# Nanobody side chains at a YchJ-like NTF2 domain

A surface that mixes hydrocarbon, charged groups and backbone amides poses a difficult chemical problem: a binder has to cover the oily parts without leaving the polar ones stripped of water and short of partners. The target here, a YchJ-like middle NTF2-like domain-containing protein from Synechococcales, presents such a surface across helices, strands and loops.

Target sequence, possibly one domain of the protein: MPGGFAQDSGPCPCGGGEYSRCCGPLHRQERRAETAEQLMRSRYSAFAKGEVDYLLQTHEPTESRRALRQACRQTRWLGLSILAVDGGGAADLEGTVRFEARHREGVLVETSLFQRRGGTLAGEWFYVRAIELNS

Starting nanobody (VHH): EVQLLESGGGEVQPGGSLRLSCAASGFTFSDYYMSWYRQAPGKQREWVSEISQGGRTEYAESVKGRFTISRDNAKNTLYLQMSSLRAEDTAVYYCAKSEGFGFVGAPIHWGQGTLVTVKP

Predicted starting complex, target first:
Amino acid sequence: MPGGFAQDSGPCPCGGGEYSRCCGPLHRQERRAETAEQLMRSRYSAFAKGEVDYLLQTHEPTESRRALRQACRQTRWLGLSILAVDGGGAADLEGTVRFEARHREGVLVETSLFQRRGGTLAGEWFYVRAIELNS
Amino acid sequence: EVQLLESGGGEVQPGGSLRLSCAASGFTFSDYYMSWYRQAPGKQREWVSEISQGGRTEYAESVKGRFTISRDNAKNTLYLQMSSLRAEDTAVYYCAKSEGFGFVGAPIHWGQGTLVTVKP
């Protein structure tokens, strides 16, 4: 129950301003992400707020709901910085976003691959996998 | 608790073959995607291949047609069959258990790695 959007006020976890004007509309399915960077930011916010259904909808359909719910519960995210973006715009079929995600026990630096469903410009953006990670 | 133990690395000539294995314990192996990554000297760790719970496979472009990932859920073992090896394949190869969602918030569990050296 508490994973809903009854409380929509406050800053967006991704740092993009008010949640209700930033990632909230995407989590409420009122809009779709228009770029890979928007998708990445919205997934970060979904992870921080426990929006499991949004995370499943924006990733491969075979991803474990159980693992996702656990991950949302286990990590307290403290901030997000976008380090680089390659492709992922309105005219692109794929793109990458390199980011730094800070949490209580450290920092994740990842380059993530995003693609459009079906390989067409009409397809929704979705997360594919990490292609480079801090080790 | 999660343990991933890679084996099968070694030295080979260009064009040779190796089969890597990863013995997994401490989790329900069949519930998870499993992956191979590699790290060449002086480079970041890079994705090589993955296999889903149901056996669907994906490969980095640099290894397509030469490497085959597979899993044996009854033995809790992940495999990478490497063929037509090249000098650029020289790296430490790591087995990885992904907890899901793009590593934002989910740790990756790594094995210790096994060294593959392709002689110049």
């Amino acid at each position: 129950m508490p994973g809903g959007f009854a409380q929509d006020s406050g800053p967006c976890p991704c740092g993009g301003g008010e949640y209700s004007r930033c990632c909230g509309p995407l989590h409420r399915q009122e809009r779709r992400a228009e770029t890979a960077e928007q998708l990445m930011r919205s997934r970060y916010s979904a992870f921080a707020k426990g929006e499991v259904d949004y995370l499943l909808q924006t990733h491969e359909p075979t991803e474990s709901r159980r693992a996702l719910r656990q991950a949302c519960r286990q990590t307290r995210w403290l901030g997000l910085s976008i380090l680089a973006v390659d492709g992922g715009g309105a005219a692109d079929l794929e793109g990458t976003v390199r980011f730094e995600a800070r949490h209580r026990e450290g920092v994740l630096v990842e380059t993530s691959l995003f693609q459009r469903r079906g390989g067409t410009l009409a397809g929704e953006w979705f997360y594919v996998r990490a292609i480079e990670l801090n080790s | 608790e999660v343990q991933l133990l890679e084996s099968g690395g070694g030295e080979v000539q260009p064009g040779g073959s190796l089969r890597l294995s990863c013995a997994a314990s401490g989790f329900t192996f069949s519930d998870y995607y499993m992956s191979w990554y590699r790290q060449a000297p002086g480079k970041q760790r890079e994705w090589v291949s993955e296999i889903s719970q149901g056996g669907r496979t994906e490969y980095a472009e640099s290894v397509k047609g030469r490497f085959t990932i597979s899993r044996d859920n009854a033995k809790n073992t992940l495999y990478l069959q490497m063929s037509s090896l090249r000098a650029e394949d020289t790296a430490v190869y790591y087995c990885a258990k992904s907890e899901g969602f793009g590593f934002v918030g989910a740790p990756i569990h790594w094995g210790q790695g096994t060294l593959v050296t392709v002689k110049p």

All structures and effects on binding come from computational prediction, and none is measured. Residues are numbered sequentially along each chain, not by an antibody scheme. Each step makes one or more substitutions in the working design, meaning the best-ranked nanobody up to that point.

## The CDR3 loop

Step 1 changes proline 107 to phenylalanine in CDR3, the binder's third antigen-binding loop. The proline has no consistent contact with the target. The substitution is predicted to render the binder far more potent at binding, and it enters the working design.

Phe107 rests against target Ala71. Elsewhere, binder Arg45 gains packing and a hydrogen bond with target Ser135, and the backbone of binder Val104 bonds to target Glu110. The ring adds nonpolar contact, and removing proline's backbone constraint may also let the loop settle differently.

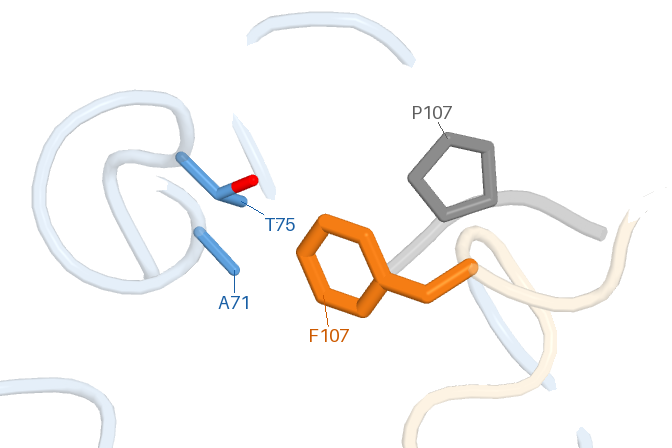
Proline 107 to phenylalanine, with the old side chain in gray, the new one in orange, and target Ala71 and Thr75 in blue. Here and below, any dashes link polar atoms that lie close in one sampled model; the discussion ignores those that don't recur across predictions.

Step 2 changes valine 104 to aspartate. The valine lies against target Phe47 and Trp77, and its backbone bonds to Glu110. By prediction this is probably a neutral change, so valine stays. Asp104 gives up the aromatic contacts but keeps the hydrogen bond, which suggests that side-chain packing here is not essential.

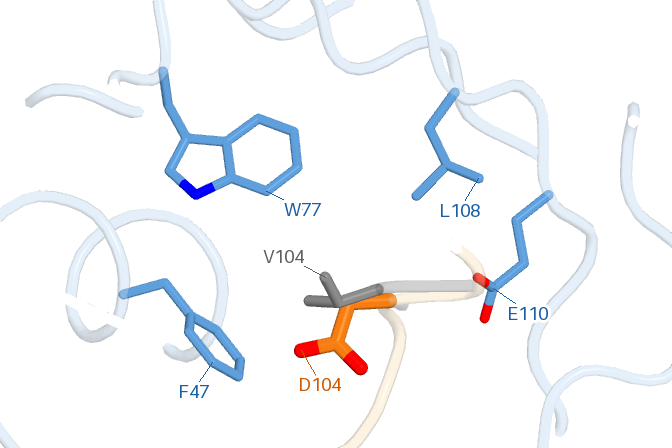
Valine 104 to aspartate, with target Phe47, Trp77, Leu108 and Glu110.

Step 3 changes glutamate 99, which sits close to the like-charged target Glu63, to alanine. In the model this appears beneficial to binding, and it is carried forward. Ala99 only grazes target Tyr127, while the backbone of binder Gly102 gains a hydrogen bond to that tyrosine. Relief of repulsion between two carboxylates is a likely reason for the gain.

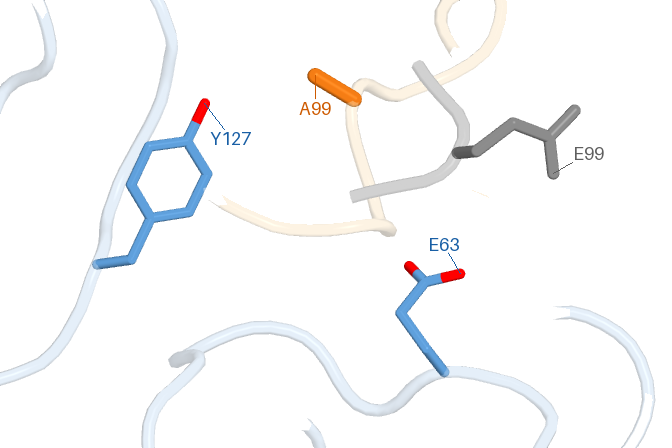
Glutamate 99 to alanine, with target Glu63 and Tyr127.

## Target Arg129 and the region around Glu63

Step 4 changes glutamate 50 to tryptophan in CDR2. The glutamate forms a salt bridge with Arg129, on a target strand. The substitution is expected to render the binder far less potent, and it is set aside.

Trp50 lies against the arginine but cannot balance its charge. Despite some new packing elsewhere, framework hydrogen bonds are lost from binder Tyr37 to the target Ala130 backbone and from binder Gln44 to target Arg98. Both lost charge and added bulk may contribute.

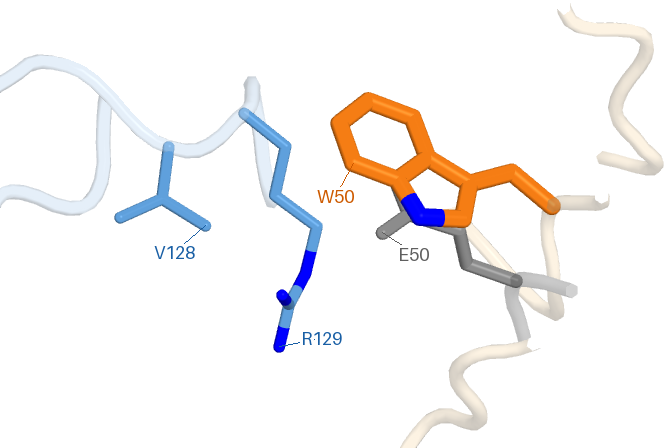
Glutamate 50 to tryptophan, with target Val128 and Arg129.

Step 5 changes tyrosine 33 to asparagine in CDR1, where the tyrosine just brushes target Pro61. The computed result is probably neutral, and the tyrosine is retained. Asn33 lightly touches target Thr62, and binder Glu58 gains a salt bridge to target Arg129. Trading one marginal contact for another plausibly matters little, though the added bridge brings no evident benefit.

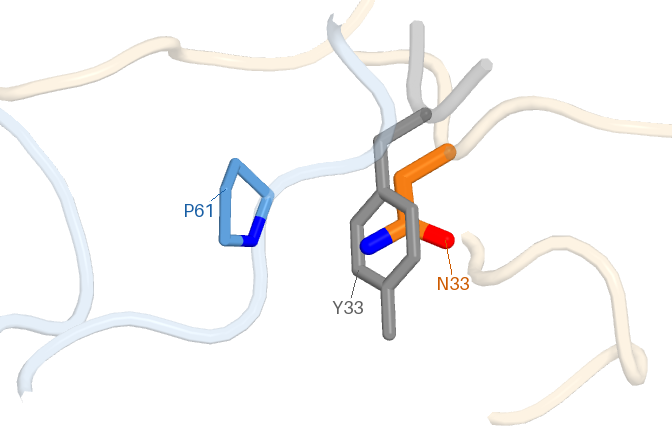
Tyrosine 33 to asparagine, with target Pro61.

Step 6 combines tyrosine 32 to histidine in CDR1 with alanine 99 to serine and phenylalanine 101 to tyrosine in CDR3. Tyr32 and Ala99 make glancing contact with target Glu63 and Tyr127, respectively, while Phe101 sits against target Phe47, Leu68 and Ala71. The combination appears beneficial to predicted binding, and all three substitutions join the working design.

His32 hydrogen-bonds to target Glu63, and Ser99 skims Thr62 and Glu63. Tyr101 keeps the old ring's partners, adds target Glu63 and Ala67, and bonds to the Ala67 backbone. Binder Glu58 also pairs with target Arg129. Adding polar bonds while preserving packing may explain the gain, but no single substitution can take the credit.

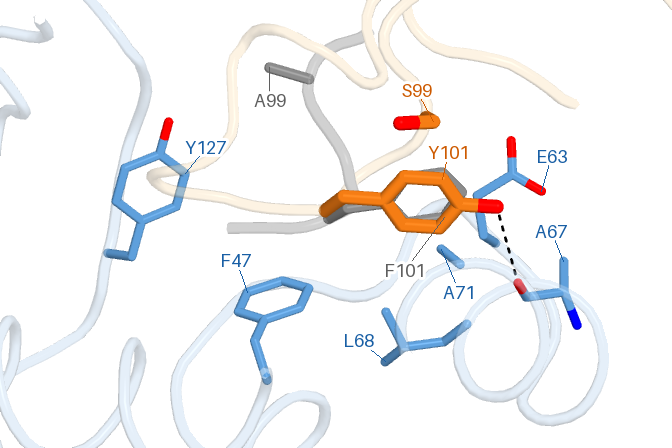
Phenylalanine 101 to tyrosine and alanine 99 to serine, with target Phe47, Glu63, Ala67, Leu68, Ala71 and Tyr127.

Step 7 changes glutamate 50, still paired with target Arg129, to threonine. This is predicted to render the binder less potent and is not kept. Thr50 scarcely reaches the arginine, and binder Tyr33 loses its packing against target Thr62. Since a small replacement also costs something, bulk alone is unlikely to explain the tryptophan result.

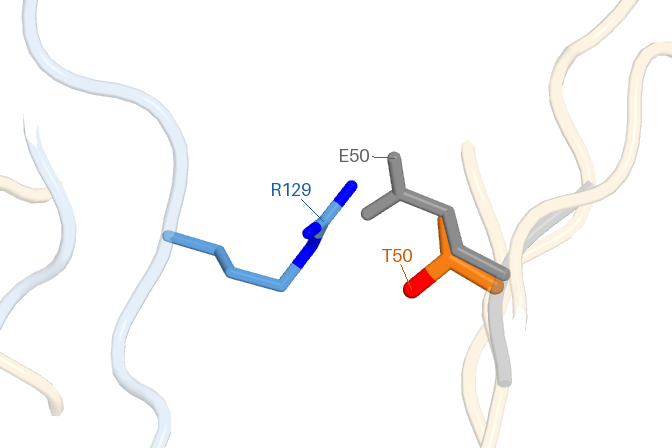
Glutamate 50 to threonine, with target Arg129.

Step 8 changes serine 99, in faint contact with target Thr62 and Glu63, to glycine. The model marks this as probably neutral, so serine stays. Gly99 grazes Glu63, and binder Tyr33 no longer rests on target Thr62. The serine hydroxyl seems to contribute little, consistent with the earlier gain at this position coming from removal of a charge.

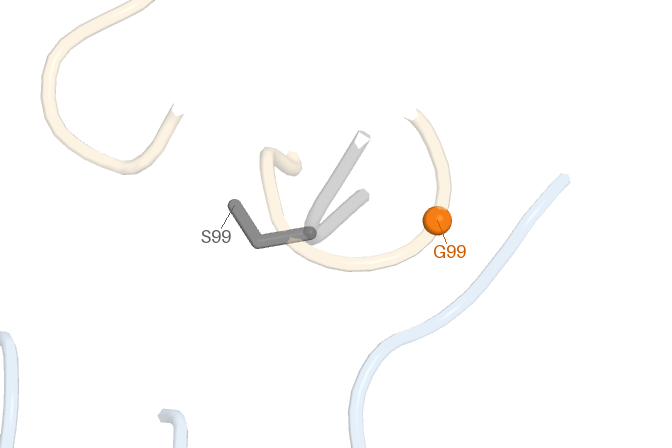
Serine 99 to glycine, with the old binder laid onto the new pose and no target residue near enough to draw.

## CDR3 around target Phe47, and CDR2 at the strand

Step 9 changes tyrosine 101 to arginine, phenylalanine 103 to leucine and glycine 105 to phenylalanine. Tyr101 covers target Phe47, Glu63, Ala67, Leu68 and Ala71. Phe103 nestles among target Met40, Arg43, Tyr44, Phe47 and Phe99, and the Gly105 backbone bonds to target Glu110. The set appears detrimental to modelled binding and is dropped.

Arg101 finds no stable partner, and Leu103 retains only target Phe47. Phe105 meets target Phe47, Trp77 and Leu108 but lacks the backbone bond, and binder His32 loses its bond to target Glu63. The new ring apparently cannot offset these losses, whose individual costs are not separated here.

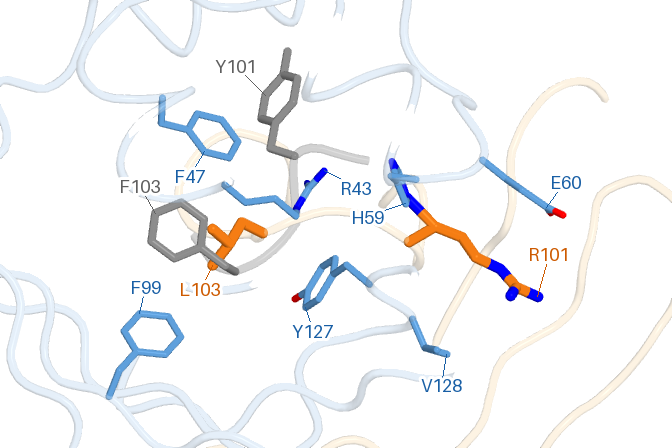
Phenylalanine 103 to leucine and tyrosine 101 to arginine, with target residues including Arg43, Phe47, Phe99 and Tyr127.

Step 10 changes serine 99 to threonine, glycine 100 to tyrosine and valine 104 to alanine. Ser99 brushes target Thr62 and Glu63, the Gly100 backbone bonds to Thr62, and Val104 leans on target Trp77 and Leu108. Together they are expected to render the binder less potent, and none is kept.

Thr99 just reaches target His59. Tyr100 lies against His59 and Pro61, its backbone bond now going to His59, while Ala104 keeps only Trp77. Binder Gln39 gains a hydrogen bond to target Ser135. Replacing the flexible glycine may reshape the loop unfavorably, but the other substitutions could share the cost.

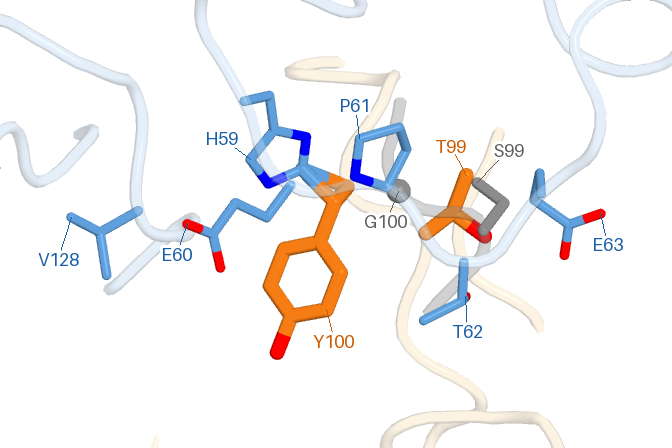
Glycine 100 to tyrosine and serine 99 to threonine, with target His59 through Glu63 and Val128.

Step 11 changes glutamate 50, the salt-bridge partner of target Arg129, to tyrosine. By prediction this is probably a far worse binder, and the glutamate stays. The complex cannot be placed reliably, so no contacts explain the result, although it agrees with the other uncharged replacements here.

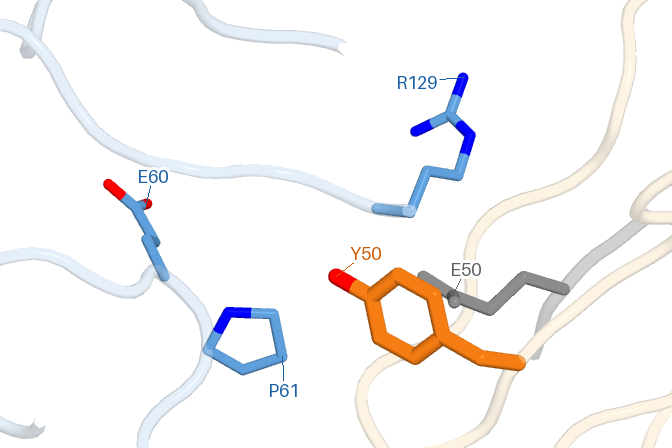
Glutamate 50 to tyrosine, with target Glu60, Pro61 and Arg129.

Step 12 changes tyrosine 101 to arginine on its own. The tyrosine spans target Phe47, Glu63 and the helix bearing Ala67, Leu68 and Ala71. The substitution appears detrimental to computed binding and is not adopted.

Arg101 bonds to the backbone of target Val128, close to the positive charge of Arg129, and binder His32 again loses its bond to target Glu63. Lost aromatic packing and charge repulsion are both plausible causes. This substitution could therefore account for at least part of the decline in step 9.

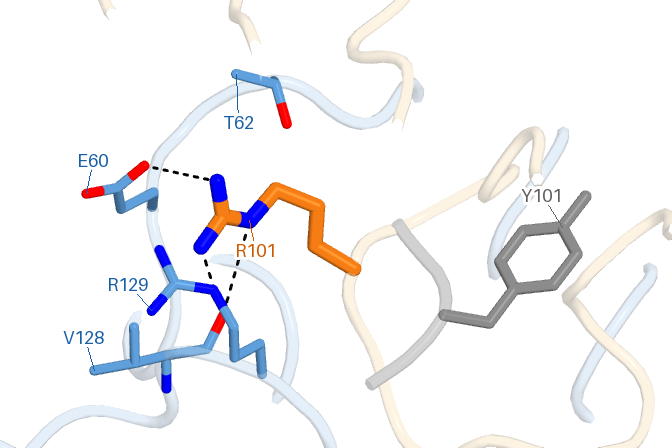
Tyrosine 101 to arginine, with the old binder laid onto the new pose and target Glu60, Thr62, Val128 and Arg129 drawn.

Step 13 changes aspartate 31 to serine in CDR1, along with phenylalanine 103 to tyrosine and valine 104 to proline. Asp31 grazes target Thr62, Phe103 occupies the pocket around target Tyr44, and Val104 contacts target Trp77 and Leu108. The set is predicted to render the binder neither more nor less potent, so the working design stands.

Ser31 remains peripheral. Tyr103 keeps the pocket contacts and adds target Leu108, while Pro104 keeps the valine's partners and adds target Phe47. Preserving an aromatic ring beside a compact nonpolar residue probably explains the tolerance.

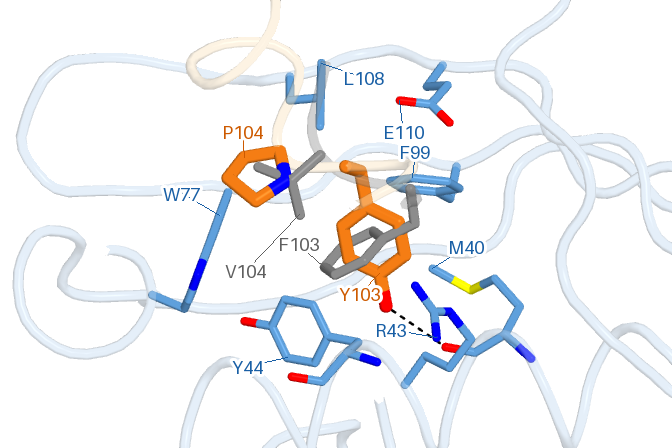
Phenylalanine 103 to tyrosine and valine 104 to proline, with target residues including Met40, Tyr44, Trp77 and Leu108.

Step 14 changes glycine 102 to leucine. The glycine lies in light contact with target Arg43, Phe47 and Tyr127. The modelled variant is probably a worse binder and is set aside. Leu102 makes a backbone hydrogen bond to Tyr127 but gains no packing. The contacts do not clearly explain the decline, though the loop may need glycine's flexibility.

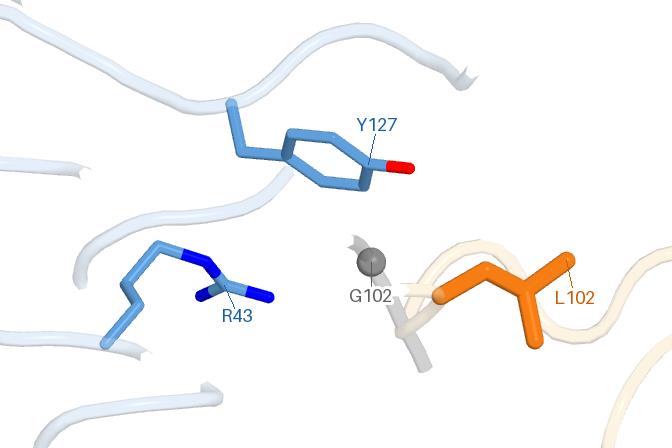
Glycine 102 to leucine, with target Arg43 and Tyr127.

Step 15 changes glycine 105, whose backbone bonds to target Glu110, to tyrosine. This appears strongly detrimental to predicted binding, so glycine is retained.

Tyr105 lies against target Leu108 and Leu133 without that bond. Binder Tyr101 loses its packing with target Ala67 and Ala71, and binder His32 its bond to target Glu63. New hydrogen bonds join binder Gln39 to target Ser135 and Tyr101 to the Glu63 backbone. The large side chain seems to displace the loop, with effects well beyond its own position.

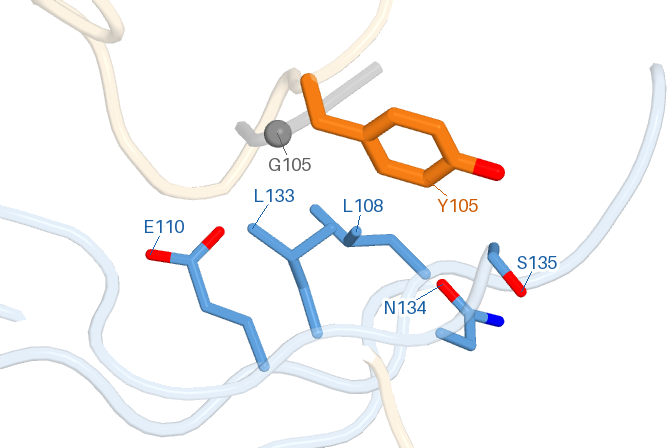
Glycine 105 to tyrosine, with target Leu108, Glu110, Leu133, Asn134 and Ser135.

Step 16 changes glutamate 50 to glutamine, serine 99 to tyrosine and tyrosine 101 to glycine. Glu50 pairs with target Arg129, Ser99 skims target Thr62 and Glu63, and Tyr101 covers target Phe47 and the helix around Leu68. The combination is expected to render the binder far less potent and is dropped.

Gln50 holds Arg129 by a hydrogen bond only. Tyr99 takes over the packing with target Ala67, Leu68 and Ala71, the Gly101 backbone bonds to target Tyr127, and binder Lys97 loses its salt bridge to target Glu63. The relocated ring apparently does not compensate for changing two sensitive positions, although each substitution's share is unknown.

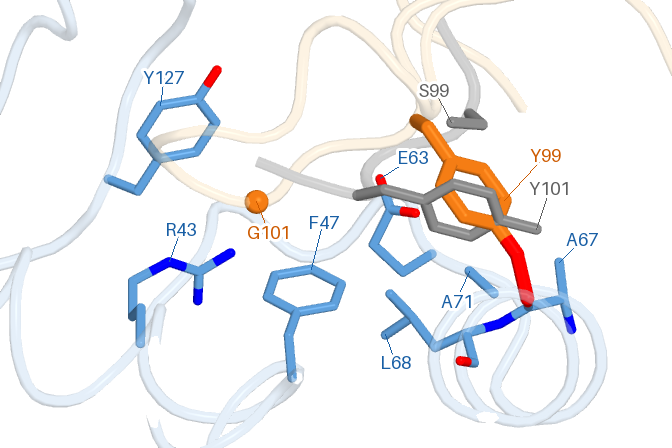
Tyrosine 101 to glycine and serine 99 to tyrosine, with target residues including Phe47, Glu63, Ala67, Leu68, Ala71 and Tyr127.

## The whole interface

The best design overall comes from step 6 and is predicted to bind far better than the start. It differs from the start by carrying His32, Ser99, Tyr101 and Phe107.

Final sequence: EVQLLESGGGEVQPGGSLRLSCAASGFTFSDHYMSWYRQAPGKQREWVSEISQGGRTEYAESVKGRFTISRDNAKNTLYLQMSSLRAEDTAVYYCAKSSGYGFVGAFIHWGQGTLVTVKP

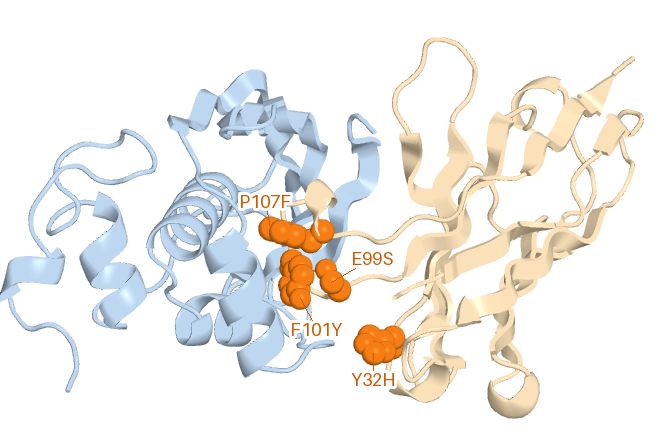
The whole final complex, with the target in pale blue, the binder in pale orange and the side chains that differ from the start as orange spheres.

The predictions favor aromatic side chains at binder positions 101, 103 and 107, gathered around target Phe47. Tyr101 and Phe107 also cover the helix at target Ala71, and either phenylalanine or tyrosine suits position 103. They also favor glutamate at binder position 50, opposite target Arg129, over every uncharged replacement tried. Around these anchors, binder His32 and Lys97 engage target Glu63, while framework Tyr37, Arg45 and Trp47 hydrogen-bond to the target backbone from Ala130 to Leu133.

Binder position 99 does best with a small, uncharged residue, and positions 102 and 105 with glycine. The same may hold for glycine 100, which is varied only in combination. Positions 31, 33 and 104 allow some variety. The features to avoid are an acid at 99 beside target Glu63, arginine at 101, bulk in place of the loop glycines, and loss of the negative charge at 50.